# Variants of an antibody Fv against a Lacticaseibacillus DUF2089 protein

The target was a DUF2089 domain-containing protein from Lacticaseibacillus, and the sequence used may represent a single domain. The site was a mostly helical surface with a short loop, mixing exposed hydrophobic side chains with charged ones.

Target sequence: MTLNPILLLDEDDQEFVRQFVLSSGSLKKLSEKYSVSYPTIRLRLDRVIRKLKAAELDQKNKFQVSIMQMIIDDKFDLALAQEIIQKYKETTND

Starting Fv: VH: QVQLVQSGAEVKKPGSSVKVSCKASGYTFTNREIEWVRQAPGQGLEWMGIIDPGDDYTDYNQRFKGRVTITADESTSTAYMELSSLRSEDTAVYYCARAISYTDNTESLWGQGTLVTVSS VL: DIVMTQTPLSLSVTPGQPASISCRSSQSLPAVLGINFLHWYLQKPGQSPQLLIYEVSNRASGVPDRFSGSGSGTDFTLKISRVEAEDVGVYYCMQRLLSPLTFGQGTKLEIK

Co-folded model of the target and the binder:
Amino acid sequence: MTLNPILLLDEDDQEFVRQFVLSSGSLKKLSEKYSVSYPTIRLRLDRVIRKLKAAELDQKNKFQVSIMQMIIDDKFDLALAQEIIQKYKETTND
Amino acid sequence: QVQLVQSGAEVKKPGSSVKVSCKASGYTFTNREIEWVRQAPGQGLEWMGIIDPGDDYTDYNQRFKGRVTITADESTSTAYMELSSLRSEDTAVYYCARAISYTDNTESLWGQGTLVTVSS
Amino acid sequence: DIVMTQTPLSLSVTPGQPASISCRSSQSLPAVLGINFLHWYLQKPGQSPQLLIYEVSNRASGVPDRFSGSGSGTDFTLKISRVEAEDVGVYYCMQRLLSPLTFGQGTKLEIK
Repeated sequence: MTLNPILLLDEDDQEFVRQFVLSSGSLKKLSEKYSVSYPTIRLRLDRVIRKLKAAELDQKNKFQVSIMQMIIDDKFDLALAQEIIQKYKETTND
Repeated sequence: QVQLVQSGAEVKKPGSSVKVSCKASGYTFTNREIEWVRQAPGQGLEWMGIIDPGDDYTDYNQRFKGRVTITADESTSTAYMELSSLRSEDTAVYYCARAISYTDNTESLWGQGTLVTVSS
Repeated sequence: DIVMTQTPLSLSVTPGQPASISCRSSQSLPAVLGINFLHWYLQKPGQSPQLLIYEVSNRASGVPDRFSGSGSGTDFTLKISRVEAEDVGVYYCMQRLLSPLTFGQGTKLEIK
């Protein structure tokens, strides 16, 4: 089960995403709202983007751990689990 | 690879204009702001302004009082800085620089500089 | 405009010795949105400026760990624990809190 990566952000990052959407994606409006320079808002947005990409990668790894736990619980053999993990990786690379 | 390449040195007379180009390559031009900074001989750095090529946003140091115009051409991945009503005090090396970004690593990316000499 | 004032303006250092450069802003540079606004640049002789330290204390890619930054509010410091010949050049602090973005006057570092 994968979570929406936005839910994995901390509260301050989630608030920034909310404000970004409420401003219709306008970095100019955000710079005015927060009384900071325009490139500052760009840098803050980039930080959120980087965290979202990292969260997506981390969820992929957690799927692998979940499959391996099923081997321990005798639900899969190792060969089948490895095939499932490989097919999952193929769905996440584009 | 990733680089900003500026147009060549220019010699101008007082009262004329100069337009310096800054061609970006190796990254998506519209994803990052371009800033312009100048340096008079033997002096420090002075910020002139910024453009977001992916948006209609520009901002200028009001010290230049409307003499500076910064533009971008997406089709050629090139930013431009035009300084009008040139004075001898505008003699400087003019740099373009890409704004800092976390998504492209925090690398410093500056053009090689363009010497503009204003003399009679 | 936020005025950035560097001291000293010139520094001559024996190789292997430490160096320290001060930068003071005319108004406070508090963190906003989790972003710090004080950066350091180095311009080596004959070269374009390059980013050295971003957001007060973070080294840019490829910058040796002998460089460190610190400070808050209006007072910021760049330290070089052991100066090497390759460190010569002019060091600038820069604020990016408010437009116009502004640099300090520069500190020229020379090897004695």

All structures and outcomes here were computed, so even plausible effects on binding remain unmeasured predictions. H: and L: mark the binder's heavy and light chains, each numbered sequentially, and target residues carry no prefix.

In the starting design, the initial lead, CDR-H1 and CDR-H2 gathered around target Y38, P39 and R42, while CDR-H3 lay along the helix from L43 to I49. CDR-L1 reached from Y34 to R47, and the CDR-L3 backbone hydrogen-bonded to S37 and T40.

## Variant 1: H:Y57->I and L:L98->V

H:Y57->I with L:L98->V was strongly disfavored by the calculation. H:Y57 in CDR-H2 had rested against K28 and Y38, whereas L:L98 in CDR-L3 only grazed S35. Losing the broad aromatic face may have been costly, but the variant had no reliable pose to confirm this.

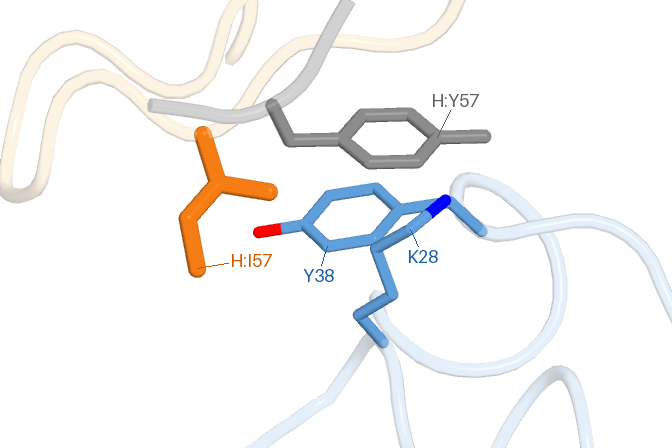
H:Y57->I near target K28 and Y38, with the old side chain in gray, the new one in orange and target residues in blue. Here and below, any dashes link polar atoms that lie close in one sampled model; the discussion ignores those that don't recur across predictions.

## Variant 2: H:D52->N and L:E55->Y

The calculation strongly disfavored H:D52->N with L:E55->Y. H:D52 in CDR-H2 had packed against and hydrogen-bonded to Y38 while forming a salt bridge with R42, and L:E55 in CDR-L2 had paired with R47. Both edits removed negative charge opposite an arginine, a possible cause, although the new contacts could not be placed with confidence.

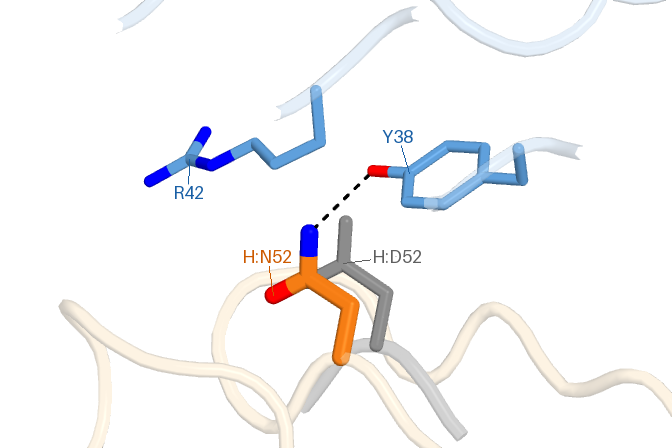
H:D52->N beside target Y38 and R42.

## Variant 3: H:D52->S and L:L33->Q

Combining H:D52->S with L:L33->Q was disfavored. Serine lacked the charge that had paired with R42. In CDR-L1, glutamine put a polar amide where leucine had lain against Y34 and R44. The modelled pose was too uncertain to show how either settled.

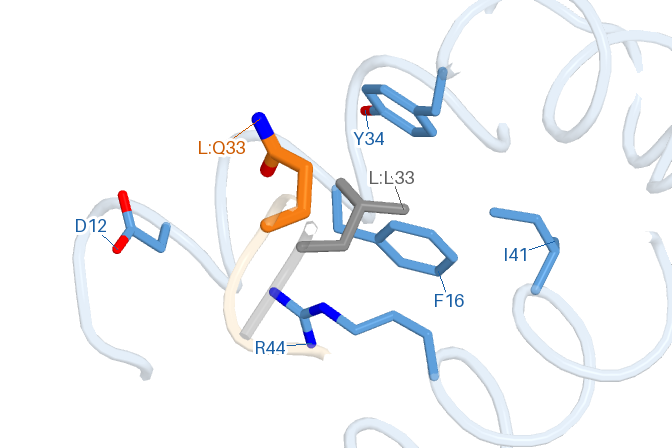
L:L33->Q among target D12, F16, Y34, I41 and R44.

## Variant 4: H:R32->Y and L:G34->Y

H:R32->Y together with L:G34->Y was disfavored relative to the current lead. H:R32 in CDR-H1 had formed a salt bridge with D46, and the L:G34 backbone had hydrogen-bonded to R47. A bulky ring in place of glycine might have distorted CDR-L1, but no dependable structure emerged.

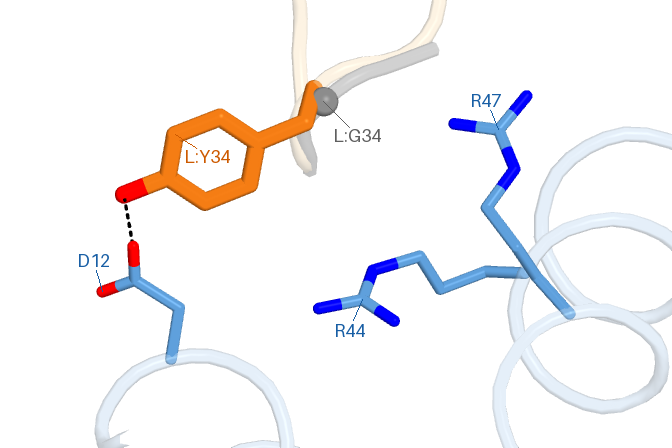
L:G34->Y with target D12, R44 and R47.

## Variant 5: H:R32->N and L:L33->F

The calculation disfavored H:R32->N with L:L33->F. Asparagine could not keep the salt bridge to D46, and a rigid phenyl ring may have fitted less well than leucine against Y34 and R44. Without a trustworthy pose, the cause stayed open.

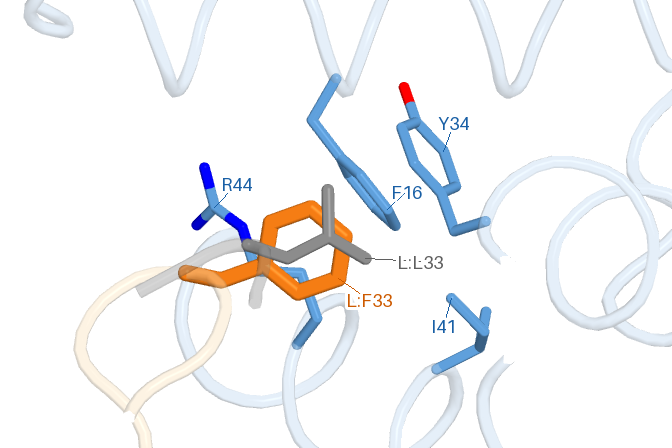
L:L33->F near target F16, Y34, I41 and R44.

## Variant 6: H:E33->L and H:T103->L

H:E33->L with H:T103->L was favored and became the current lead. In CDR-H1, H:L33 gave up glutamate's salt bridge to R42 but kept the packing against Y38 and R42 and added P39. In CDR-H3, H:L103 lay against D46 and I49, as threonine had.

Elsewhere, the L:L33 backbone gained a hydrogen bond to R47, while the salt bridges from H:R32 to D46 and L:E55 to R47 disappeared. Better hydrophobic burial may have outweighed these lost charge pairs, though neither leucine could be credited alone.

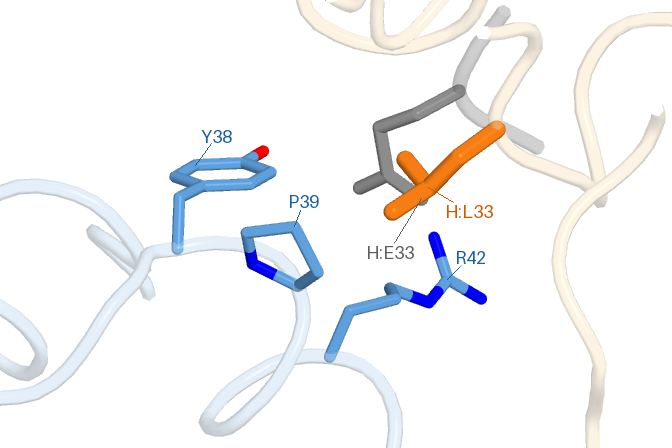
H:E33->L beside target Y38, P39 and R42.

## Variant 7: H:R32->Y and L:A31->P

The calculation favored H:R32->Y with L:A31->P, and both were carried forward. H:R32 no longer had a stable target contact, and tyrosine only brushed R42. Neither residue at L:31 in CDR-L1 steadily touched the target, but the H:Y102 backbone gained a hydrogen bond to R50. Direct contacts explained little, leaving loop shape as a possibility. H:R32->Y had also appeared in disfavored variant 4, with a different partner and background.

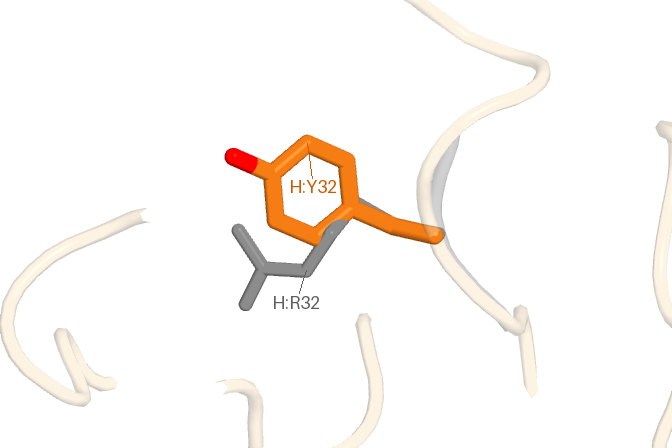
H:R32->Y, with no target residue near enough to be drawn.

## Variant 8: H:L103->Y and H:N105->H

The CDR-H3 pair H:L103->Y and H:N105->H was disfavored. Tyrosine lost leucine's packing against D46 and I49 and merely skimmed R50. Histidine lost asparagine's hydrogen bond to R50 and found no steady replacement. Either loss could have contributed.

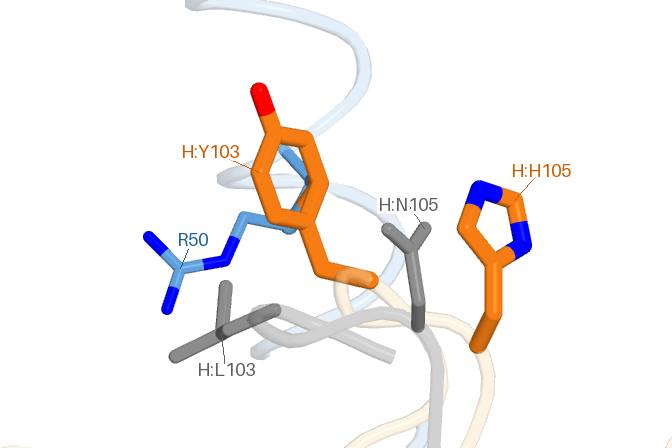
H:L103->Y and H:N105->H near target R50, with the old binder overlaid on the new pose.

## Variant 9: H:D52->V and L:R96->S

H:D52->V plus L:R96->S was strongly disfavored. Valine still touched Y38 but could neither hydrogen-bond to it nor pair with R42, and the H:Y102 backbone bond to R50 also went. L:S96 in CDR-L3 kept the backbone bonds to S37 and T40, so the contacts pointed more toward H:52.

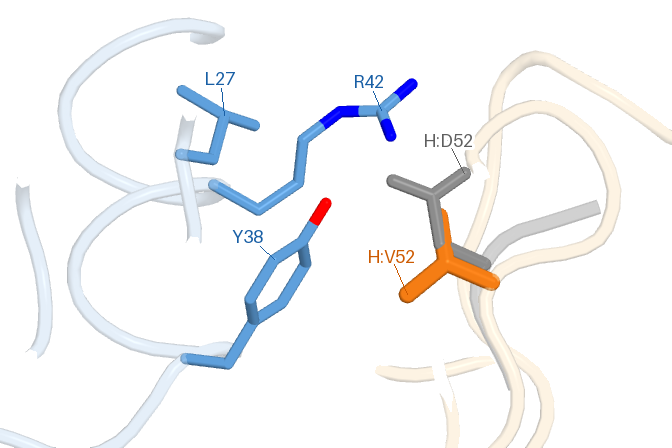
H:D52->V with target L27, Y38 and R42.

## Variant 10: L:F37->T and L:L98->Y

L:F37->T with L:L98->Y was favored by the calculation, and both joined the current lead. In CDR-L1, threonine only grazed T40, where phenylalanine had packed. L:Y98 lightly touched S35 and S37, much as leucine had, but no longer V36. Across the interface, H:Y102 gained packing against R50. The local contacts did not explain the result, which may have reflected a shift in how the Fv sat.

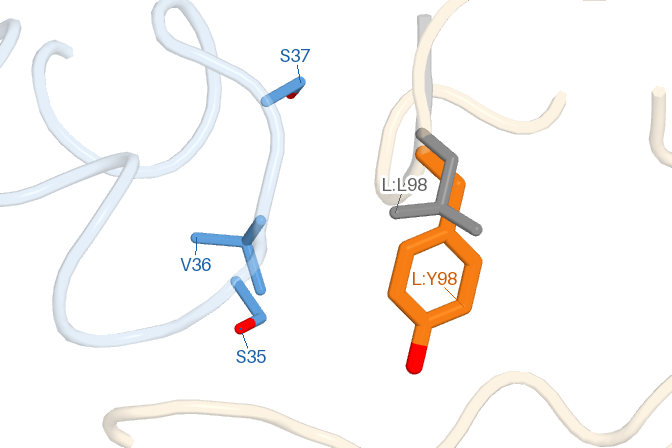
L:L98->Y alongside target S35, V36 and S37.

## Variant 11: H:I50->W and L:L97->N

The calculation disfavored H:I50->W with L:L97->N. Tryptophan in CDR-H2 kept the P39 contact and added Y38. Asparagine in CDR-L3 retained the backbone bond to S37 and traded packing against V36 for packing and a hydrogen bond at T40. However, L:L33 lost its F16 contact and its backbone bond to R47, suggesting that the local gains cost fit elsewhere.

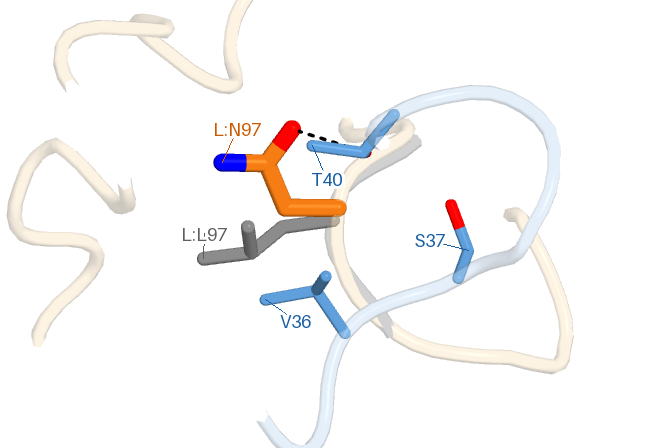
L:L97->N near target V36, S37 and T40.

## Variant 12: H:L33->A and H:L103->Y

Pairing H:L33->A with H:L103->Y was disfavored. Alanine no longer reached Y38, P39 or R42, and tyrosine kept I49 but left D46. H:I50 also came off P39, and R47 exchanged its bond to the L:L33 backbone for a salt bridge with L:E55. Reduced packing along the helix was a likely cause.

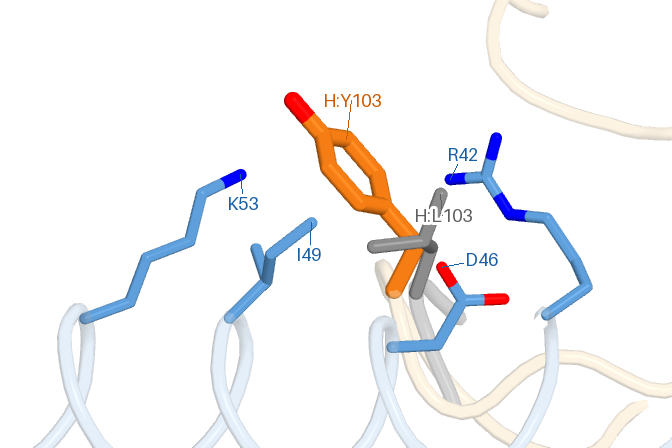
H:L103->Y among target R42, D46, I49 and K53.

## Variant 13: L:L33->I and L:R96->N

L:L33->I with L:R96->N was neither favored nor disfavored, so the current lead stayed. Isoleucine kept Y34 and R44, added T40 and I41, and lost F16 and the backbone bond to R47, which paired with L:E55 instead. L:N96 preserved the bonds to S37 and T40, as serine had, consistent with their coming from the backbone.

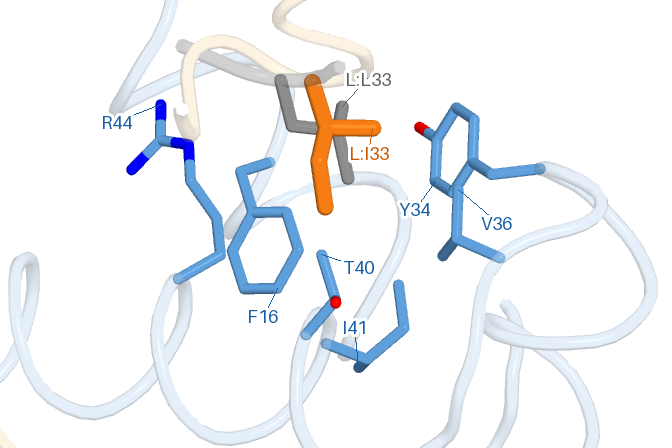
L:L33->I with target F16, Y34, V36, T40, I41 and R44.

## Variant 14: H:D52->Y and H:L103->K

The calculation disfavored H:D52->Y with H:L103->K. Tyrosine packed against Y38 and R42 and hydrogen-bonded to R42, replacing aspartate's salt bridge and its bond to Y38. Lysine formed a salt bridge with D46 but left I49 and brought positive charge near R42, which may have offset the gain. The H:N31 backbone bond to R42 and the H:Y102 packing against R50 were also lost.

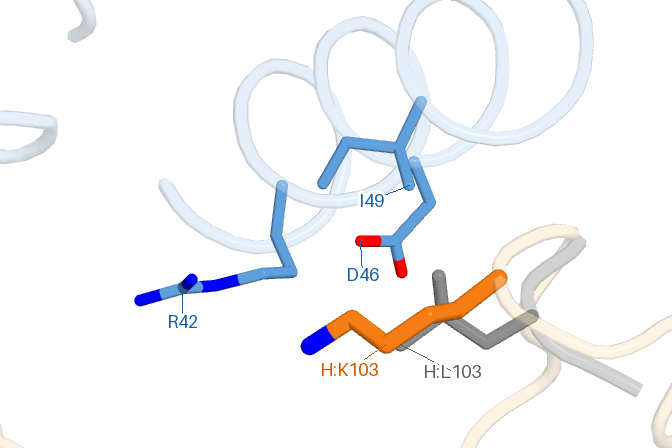
H:L103->K beside target R42, D46 and I49.

## Variant 15: H:D52->Y and H:I100->F

H:D52->Y with H:I100->F came out about level with the current lead and was not kept. Tyrosine again covered Y38 and R42 and hydrogen-bonded to R42. In CDR-H3, phenylalanine packed against L43, which isoleucine had scarcely reached. Backbone bonds from H:N31 to R42 and L:L33 to R47 disappeared. Tyrosine may have been an adequate substitute for aspartate, or phenylalanine may have compensated for it.

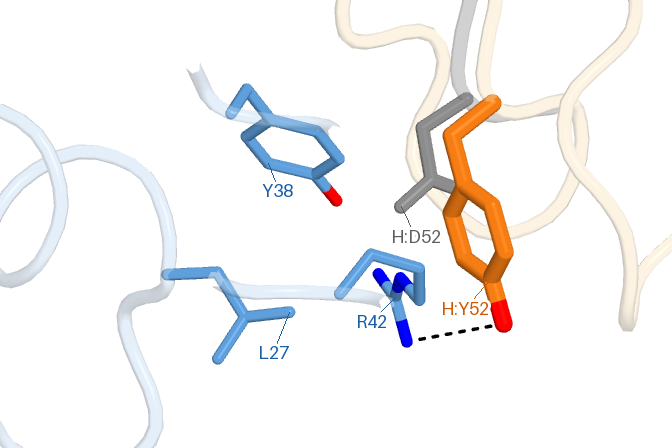
H:D52->Y near target L27, Y38 and R42.

## Variant 16: L:I35->H and L:L101->Y

The calculation strongly disfavored L:I35->H with L:L101->Y. Histidine in CDR-L1 kept L43 and R44 but exchanged T40 for R47. Tyrosine in CDR-L3 pressed against S37 and P39, which leucine had only brushed. L:V32 gained T40 and L:R96 gained P39, while H:I50 lost P39, H:Y57 lost K28 and L:L33 lost F16. Such scattered changes suggested that added bulk or polarity had shifted the whole interface.

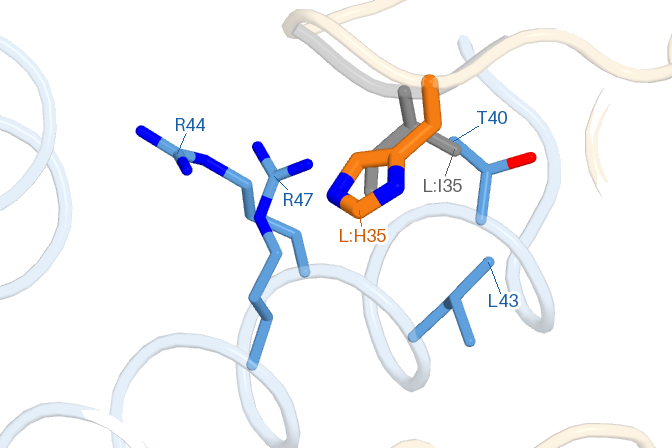
L:I35->H among target T40, L43, R44 and R47.

## Variant 17: H:D52->I and L:L33->I

H:D52->I alongside L:L33->I was disfavored. H:I52 retained only the packing against Y38, and H:D55 also lost its hydrogen bond to that residue. L:I33 again traded F16 for I41 and dropped the backbone bond to R47, which paired with L:E55. Since L:L33->I had been tolerated in variant 13, the lost polar contacts around H:52 seemed the likelier cause.

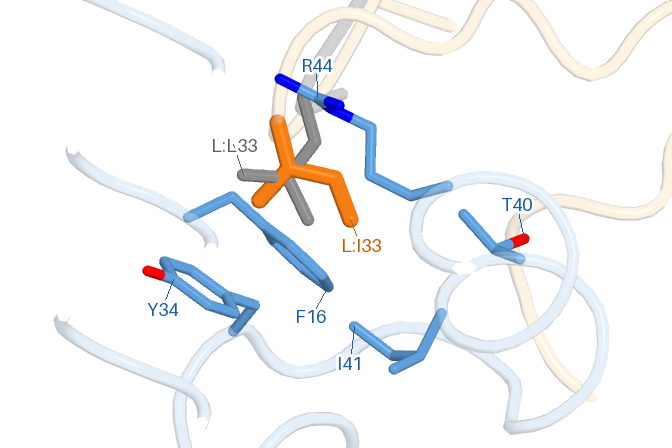
L:L33->I beside target F16, Y34, T40, I41 and R44.

## Variant 18: H:D52->T and H:I100->L

H:D52->T with H:I100->L was strongly disfavored. Threonine touched Y38 but reproduced neither the hydrogen bond to it nor the salt bridge to R42. H:L100 made fuller contact with L43 than isoleucine had, so the visible losses again lay at H:52.

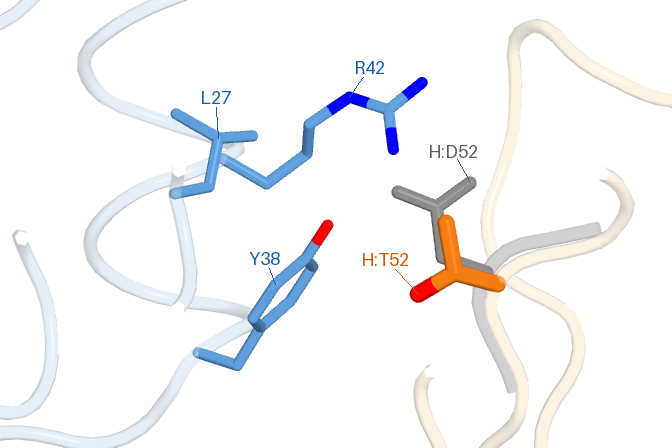
H:D52->T with target L27, Y38 and R42.

## The final design

Variant 10 was the best overall, and the calculation strongly favored it over the start. It carried H:R32->Y, H:E33->L, H:T103->L, L:A31->P, L:F37->T and L:L98->Y, and its interface was predicted with confidence.

Final Fv: VH: QVQLVQSGAEVKKPGSSVKVSCKASGYTFTNYLIEWVRQAPGQGLEWMGIIDPGDDYTDYNQRFKGRVTITADESTSTAYMELSSLRSEDTAVYYCARAISYLDNTESLWGQGTLVTVSS VL: DIVMTQTPLSLSVTPGQPASISCRSSQSLPPVLGINTLHWYLQKPGQSPQLLIYEVSNRASGVPDRFSGSGSGTDFTLKISRVEAEDVGVYYCMQRLYSPLTFGQGTKLEIK

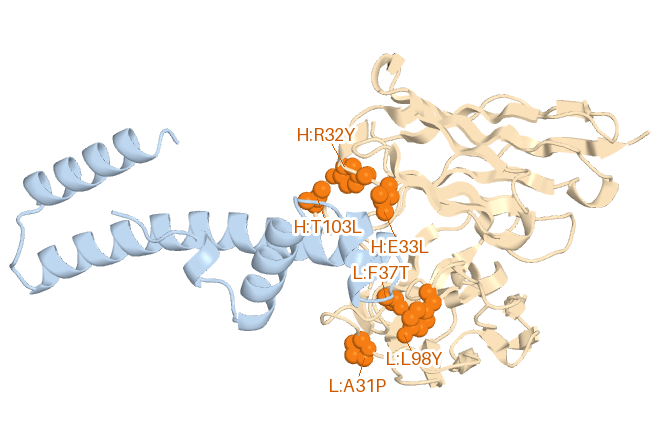
The final complex, with the target in pale blue, the binder in pale orange and side chains that differ from the start as orange spheres.

## What this target wanted from a binder

Because edits came in pairs, preferences at single positions remained inferences. Around target Y38, P39 and R42, the predictions favored packing from H:L33, H:I50 and H:Y57, with polar contacts from H:D52 and H:D55. H:52 appeared to need a side chain able to engage R42. Aspartate did so, and tyrosine held level in one pairing, whereas every variant with asparagine, serine, threonine, valine or isoleucine there was disfavored.

Farther along the helix, the favored arrangement had H:S101 hydrogen-bonded to D46, the H:Y102 ring across L43, D46, R47 and R50, and leucine at H:103 against D46 and I49. On the light chain, the predictions favored aliphatic side chains near R44: leucine or isoleucine at L:33 and isoleucine at L:35, with glycine between them. L:96 and L:97 held S37 through backbone bonds that survived side-chain changes.

The predictions argued against alanine at H:33, isoleucine at H:57, tyrosine or lysine at H:103, and glutamine or phenylalanine at L:33. Variants with new rings at H:50, L:34, L:35 or L:101 were also disfavored. Overall, they favored well-fitted hydrophobic packing with polar bonds kept at Y38 and R42, and an added contact or salt bridge was no guarantee of better predicted binding.